The target is the SseB protein N-terminal domain-containing protein from Phycisphaerae: MSQASDFDELVERSRMIANKLGEQALWKAAVSLESWYFLGAGPEGDEAPAIGSLEGKPFVLVFTDQDRASDFGRRQNMRRSDARGASRSAEEMDPLVMNMDLPDAIDYMRQLKDAGVEGALFNSGAYAFQSSLIELIDRYERASRG

The starting design is a minibinder of 75 residues: PMSSRERLRALFREYMAARRAGDEERAAEARKRLMAELVEVLKEYYRERGEEVPSDNIGDLSKWPEEVLLLFLGR

Here is the predicted structure of the unmutated complex.
């Protein structure tokens, strides 16, 4: 069963219910994933997950699967770094997709929070969903305590 | 015969397919069918408890019983 297509449906169901129960179901699914995916950005050899802007605030871009990250990177003409750090056309190189298992991803979110990043934007596009990093970390910690 | 959960899942997937295709008329019809099925589930929930559906709840999913909403949110 495809987990990737379920997130668009979860987002839409959450929007239709418009209460905390729908929101809780969406985020429970997100923090239950094995890994999160990111787009690598910055100088070759020093790539880090891409940071976007939402309402003037910095948000780390997160994807629930590799294909969503790749597709977004291609649409945004994000280039894969080569050994020399030179930019390439998107047609010649796939975007750099980075993955982290959730414990590592959450540790990274703590670092980003300390660095002033406001939140995480998941699955940028029609079915995007977002959270502050403070709330995201709390959701993960609550889910992991069981 | 399909369970309520299976019917809701099928109706929601039809709604999503219509939306992805940009077929507004198909999506509106699918949404109407989905909501009608959800309302029937809501009515059965109250009927099993010897109660009537509160009149101001039918149009506002946020006020529906958690048990009914979990059925919609479940697989």

The site is a largely helical stretch of the target with two chemically distinct parts. Asp8, Glu9, Glu12 and Arg13 form a charged patch beside the loop residue Tyr127, while Met16, Ile17 and Leu21 offer a hydrophobic surface near Asn19. In the starting design, the binder's first helix lies against the charged patch, and its third helix and the preceding loop cover the hydrophobic part. All structures and outcomes described here come from a structure prediction model, and none has been tested experimentally. Each mutant is made from, and compared with, the best design so far, called the reference.

## Mutant 1: R9D

Arg9, in the binder's first helix, has no stable contact with the target, and R9D reverses its charge. The predicted effect is positive, and the mutant becomes the reference. Asp9 forms a salt bridge with target Arg13, and binder Ser62 gains a main-chain hydrogen bond to target Ile17. The likely benefit is that an acid complements the nearby target arginine, which the original side chain could not do.

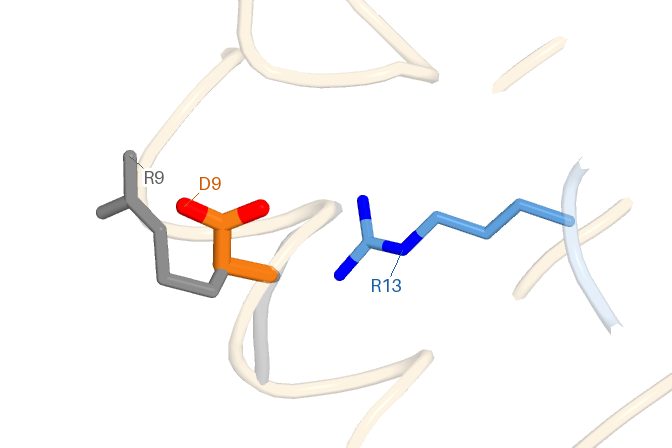
R9D beside target Arg13, with the old side chain in gray, the new one in orange and the target's residues in blue. Dashes in these pictures mark polar contacts in a single prediction; the text goes by what most predictions agree on, which may be fewer bonds.

## Mutant 2: M16F

M16F places an aromatic ring in the first helix, where binder Met16 rests against target Asp8, Glu9, Glu12 and Tyr127. This has a positive predicted effect and is carried forward. Phe16 keeps the same partners. Elsewhere, binder Tyr15 reaches target Met16 and binder Leu73 reaches target Arg13, although the bond from binder Ser62 to target Ile17 is lost. A broad, rigid ring may fill this space better than a flexible methionine.

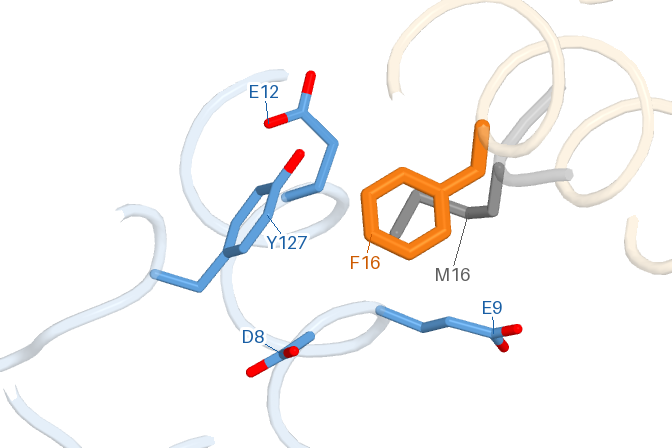
M16F with target Asp8, Glu9, Glu12 and Tyr127.

## Mutant 3: F12Y+L61F+L69Y+L70I

Binder Phe12, in the first helix, lies among target Glu9, Glu12, Arg13 and Met16, and the loop residue Leu61 grazes target Met16, Ile17 and Asn19. In the third helix, Leu69 contacts target Ile17 and Leu21, and Leu70 contacts target Leu21. When all four are mutated, the predicted effect is strongly negative, and the reference stands. The binder can no longer be placed reliably, so there are no new contacts to interpret. Larger rings and added hydroxyls may crowd the interface, but no single mutation can be blamed.

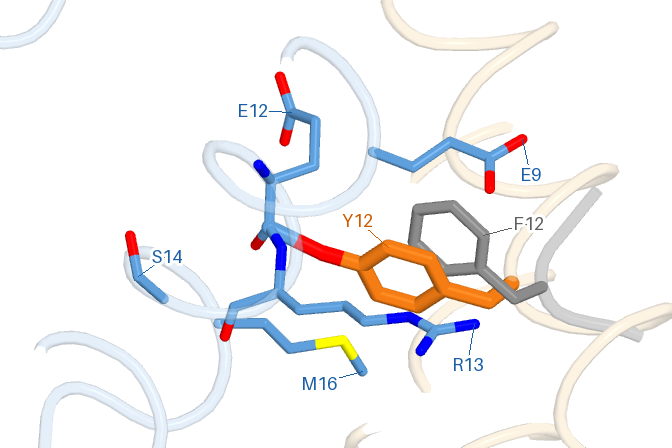
F12Y with target Glu9, Glu12, Arg13, Ser14 and Met16.

## Mutant 4: A10V

A10V enlarges a residue of the binder's first helix that makes no consistent target contact. The predicted effect is neutral, and alanine is retained. Val10 does not engage the target either, which probably explains the result. A hydrogen bond appears between binder Arg75 and the backbone of target Ala25, without evident benefit.

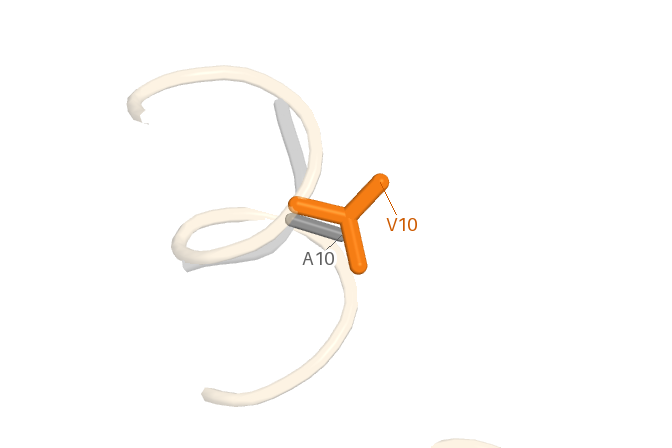
A10V, with no target residue near enough to draw.

## Mutant 5: P1S

The binder's N-terminal proline, which has no lasting contact with the target, becomes serine. With a neutral predicted effect, the mutation is not adopted. Ser1 finds no partner, and binder Tyr15 loses its contact with target Met16 at no apparent cost.

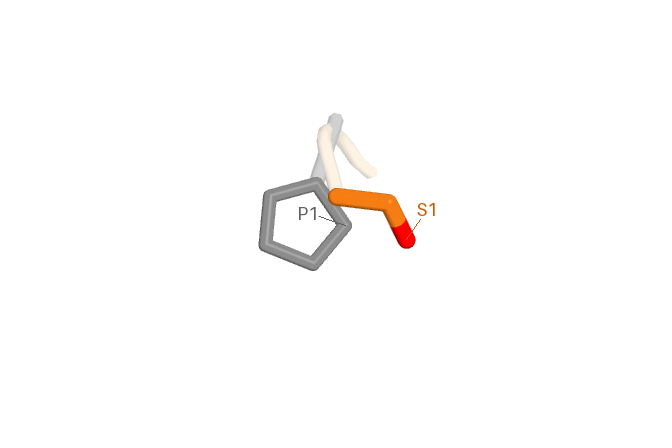
P1S, with no target residue within drawing distance.

## Mutant 6: L34R

Leu34, in the binder's second helix, sits against target Met16. Substituting arginine has a strongly negative predicted effect, and leucine stays. No dependable arrangement of the complex emerges. A long, charged side chain is probably ill suited to this nonpolar contact, and it might also disturb packing between the binder's own helices.

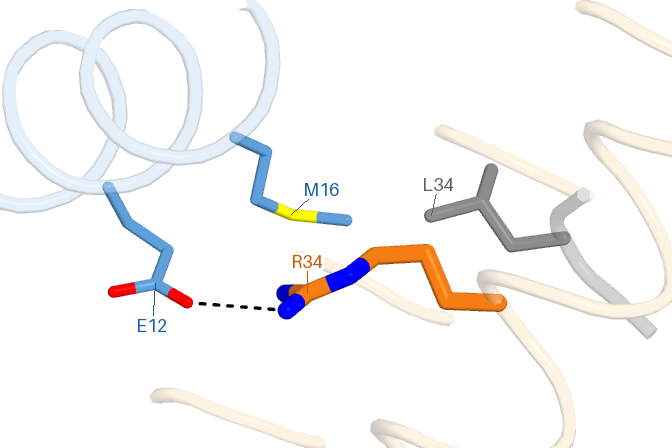
L34R with target Glu12 and Met16.

## Mutant 7: N57D

N57D introduces a negative charge at a binder loop position that does not consistently touch the target. The predicted effect is neutral, leaving the reference as it is. Asp57 also lacks a target partner, which suggests that the benefit of the acid at binder position 9 depends on its location.

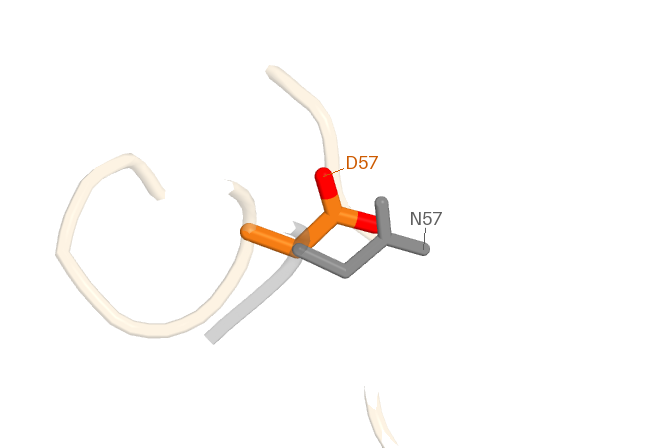
N57D, with no target residue close enough to show.

## Mutant 8: F12M

F12M exchanges the ring that contacts target Glu9, Glu12, Arg13 and Met16 for a flexible hydrophobic chain. Here the predicted effect is strongly negative, and Phe12 is kept. The binder's position on the target becomes uncertain. Because this mutation is made alone, it implies that hydrophobicity is not sufficient at binder position 12, where the flat shape and bulk of the ring probably matter.

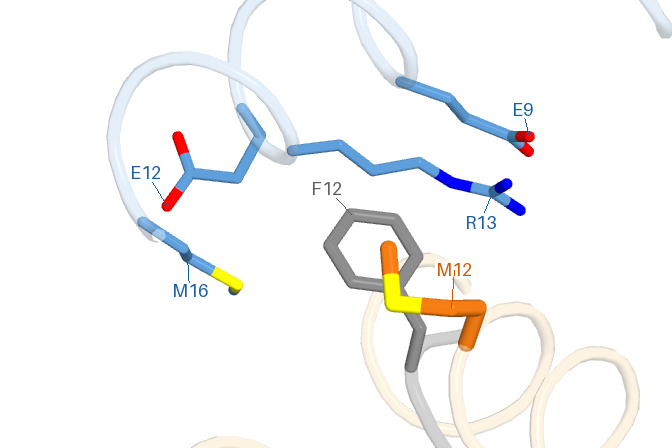
F12M with target Glu9, Glu12, Arg13 and Met16.

## Mutant 9: F12Y+Y15S+E66Y+L70Y

These mutations span both parts of the site. Binder Phe12 contacts the charged patch and target Met16, while binder Tyr15 hydrogen-bonds to target Glu12 and lies against it and Met16. Glu66 and Leu70, in the third helix, both touch target Leu21. The combination is strongly negative in its predicted effect and is discarded. It yields no reliable model of the complex. Serine is probably too short to replace the contacts of Tyr15, and F12Y is shared with mutant 3, but the contributions cannot be separated.

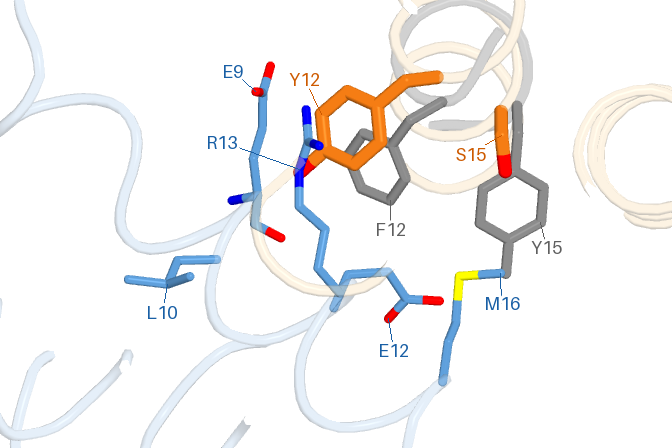
F12Y+Y15S, with the mutant laid onto the reference's pose, beside target Glu9, Leu10, Glu12, Arg13 and Met16.

## Mutant 10: R13K+A17S+R19L+L70K

In the first helix, binder Arg13 forms a salt bridge with target Glu9 while lying close to the like charge of target Arg13. Binder Ala17 has no regular contact, Arg19 forms a salt bridge with target Glu12, and Leu70 touches target Leu21. The predicted effect is positive, and all four mutations enter the reference.

Lys13 keeps both the salt bridge and the like-charged neighbor, and Ser17 remains without a partner. Leu19 rests against target Glu12 in place of the former ion pair, and Lys70 still contacts target Leu21, presumably through its aliphatic stem. The main-chain bond between binder Ser62 and target Ile17 returns. These contacts do not reveal which mutation helps, but the salt bridge from binder position 19 is dispensable in this combination.

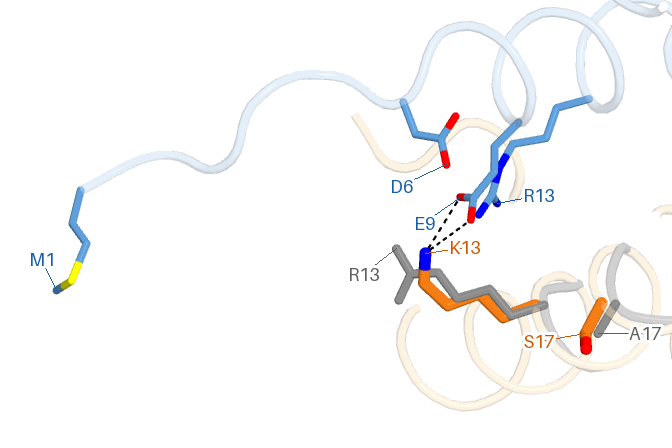
R13K+A17S with target Met1, Asp6, Glu9 and Arg13.

## Mutant 11: F12Q+F16I+R20Q+S62I

Binder Phe12 and Phe16 together cover the charged patch and target Met16 and Tyr127, and binder Arg20 forms a salt bridge with target Asp8. Ser62, in the binder's loop, has backbone hydrogen bonds with target Ile17 and Asn19. Replacing these residues gives a large negative predicted effect, so the reference is unchanged. The binding geometry is no longer defined with confidence. Losing two rings and an ion pair plausibly undermines the first helix's contacts, and mutant 8 suggests that the change at position 12 could be enough.

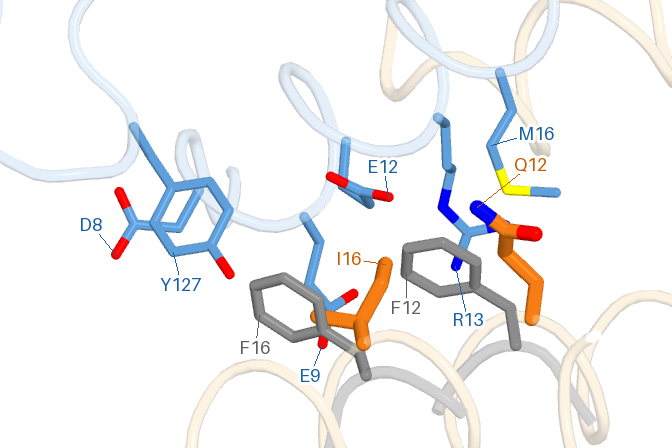
F16I+F12Q, with the mutant superimposed on the reference's pose, beside target Asp8, Glu9, Glu12, Arg13, Met16 and Tyr127.

## Mutant 12: L61P

L61P puts proline into the binder's loop, where Leu61 contacts target Ile17. The predicted effect is negative, and the mutation is dropped. Pro61 still touches Ile17, but the adjacent binder Ser62 loses its main-chain hydrogen bond to that target residue. Proline restricts backbone geometry and may hold the loop in a less suitable shape. The bond is unlikely to be the whole explanation, since mutant 2 improves while losing it.

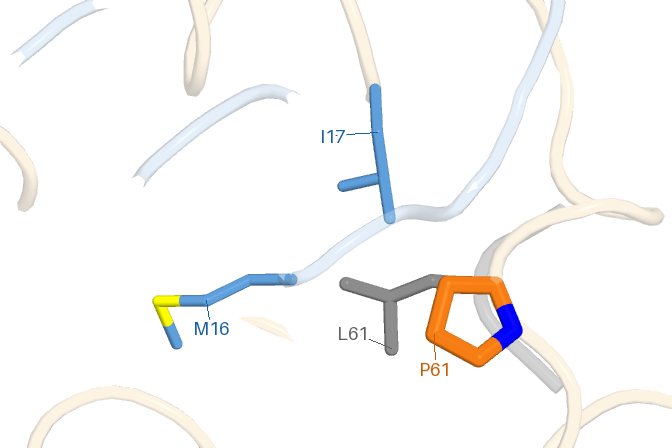
L61P with target Met16 and Ile17.

## Mutant 13: F12Y+L19M+R31V+L34G

In the binder's first helix, Phe12 contacts the charged patch and target Met16, and Leu19 contacts target Glu12. In the second, Leu34 lies against target Met16, which Arg31 only brushes. Together the mutations have a strongly negative predicted effect, and none is retained. No trustworthy placement of the binder is obtained. Glycine removes the side chain at position 34 and tends to destabilize helices, so it is as plausible a cause as F12Y.

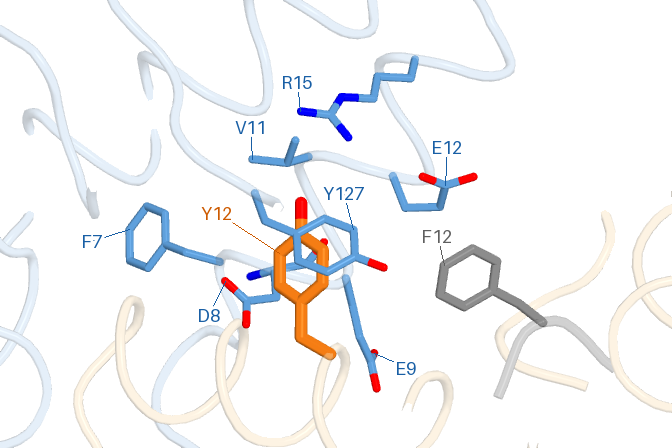
F12Y, with the mutant laid onto the reference's pose, beside target Phe7, Asp8, Glu9, Val11, Glu12, Arg15 and Tyr127.

## Mutant 14: Y15K+R31H+L61D+F72A

Binder Tyr15 touches and hydrogen-bonds to target Glu12, Arg31 skims target Met16, and Leu61 contacts target Ile17. Phe72, in the third helix, lies across target Arg13, Met16 and Ile17 and has a backbone hydrogen bond with that arginine. For this set the predicted effect is negative, and the reference holds.

Lys15 rests on target Glu12 and forms a salt bridge with it, while His31 remains marginal. Asp61 contacts target Ile17 and Ala18 and hydrogen-bonds to the backbone of target Ala18 and Asn19, the latter now also touched by binder Leu69. However, Ala72 keeps only its backbone bond, binder Glu66 and Lys70 leave target Leu21, and binder Ser62 loses its bond to target Ile17. The new polar contacts apparently fail to compensate for reduced coverage of the hydrophobic surface, although no mutation is isolated.

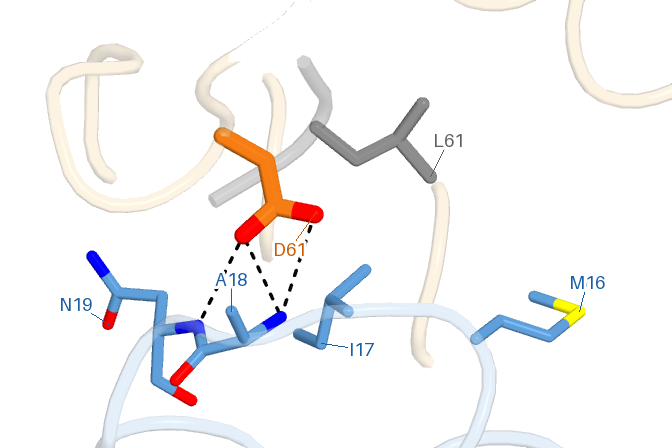
L61D with target Met16, Ile17, Ala18 and Asn19.

## Mutant 15: S4A

Ser4 lies early in the binder's first helix, without a persistent target contact. Changing it to alanine is neutral in predicted effect, and serine remains. Ala4 is equally uninvolved, and any gain in helix propensity seems to matter little to the interface.

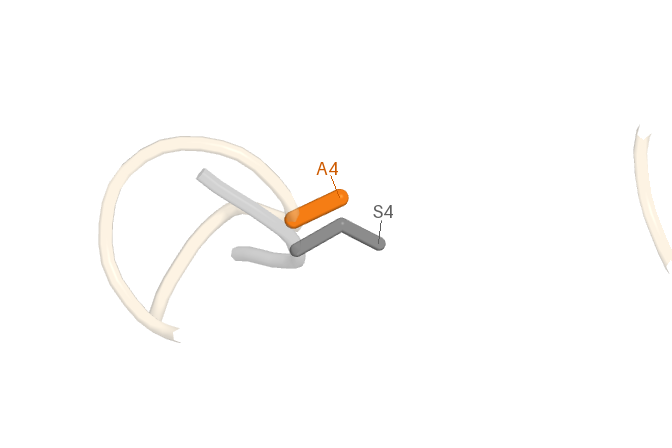
S4A, with no target residue near enough to appear.

## Mutant 16: P1S

P1S recurs on the updated reference, in which binder Pro1 still has no stable target contact. Once more the predicted effect is neutral, and proline is kept. Ser1 makes no steady contact, consistent with a terminus that lies outside the interface.

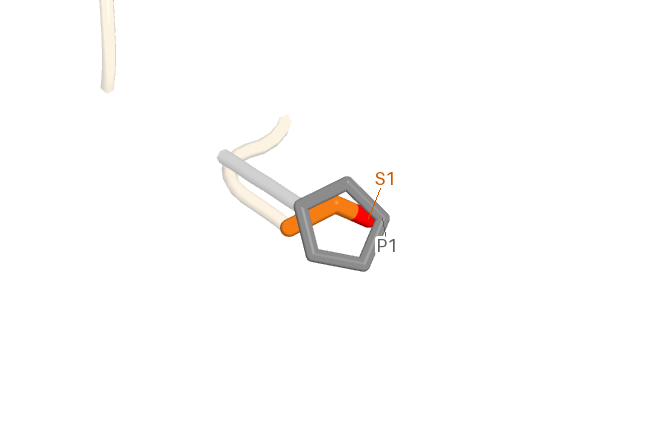
P1S, with no target residue in range to be drawn.

## Mutant 17: F12R

F12R places a positive charge where binder Phe12 contacts target Glu9, Glu12, Arg13 and Met16. The predicted effect is strongly negative, and the reference is retained. The complex cannot be modelled with confidence. Although arginine could in principle pair with the glutamates, it would also lie near target Arg13 and Met16. Taken with F12M, the result suggests that this position needs a nonpolar ring lying against the aliphatic portions of the surrounding side chains.

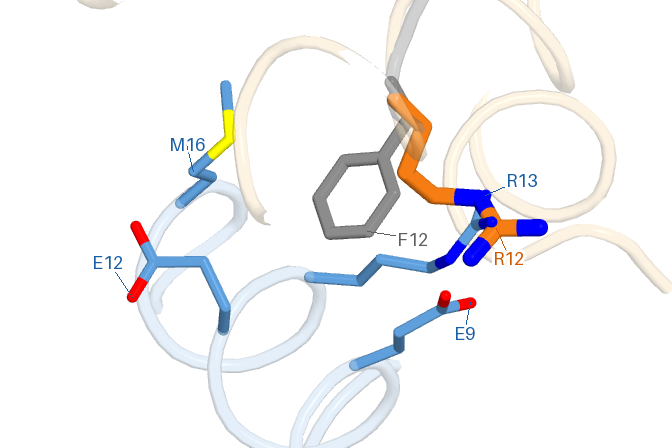
F12R, with the mutant superimposed on the reference's pose, beside target Glu9, Glu12, Arg13 and Met16.

## The resulting design and the target's preferences

The best design is mutant 10, which carries R9D+R13K+M16F+A17S+R19L+L70K relative to the start. The cumulative predicted effect is strongly positive, and the interface is modelled with confidence.

Its sequence is: PMSSRERLDALFKEYFSALRAGDEERAAEARKRLMAELVEVLKEYYRERGEEVPSDNIGDLSKWPEEVLKLFLGR

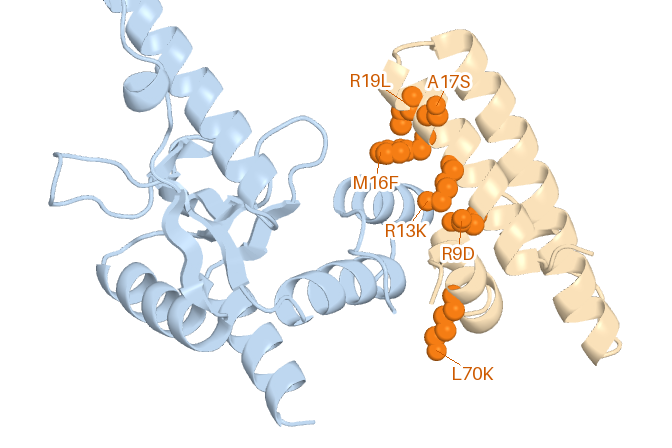
The whole final complex, with the target in pale blue, the binder in pale orange and the side chains that differ from the start as orange spheres.

At the charged patch, the predictions favor aromatic packing bordered by complementary charges. Binder Phe12 appears central: every mutant that replaces it fares far worse, although only methionine and arginine are tested alone. Phenylalanine is also preferred to methionine at binder position 16, and aspartate to arginine at position 9, opposite target Arg13. Binder Lys13 and Arg20 pair with target Glu9 and Asp8, and binder Tyr15 and Leu19 meet target Glu12, though their individual contributions are not established.

Over target Met16, Ile17 and Leu21, the favored design keeps nonpolar side chains at binder Leu34, Leu61, Leu69, Phe72 and Leu73, with a loop that lets Ser62 form backbone hydrogen bonds. Binder position 70 can accommodate lysine. The predictions argue against arginine at position 34, proline at position 61 and, more tentatively, trading hydrophobic coverage for polar contacts. They show no gain from the mutations tried at binder positions 1, 4, 10 and 57, where neither the old nor the new side chain engages the target.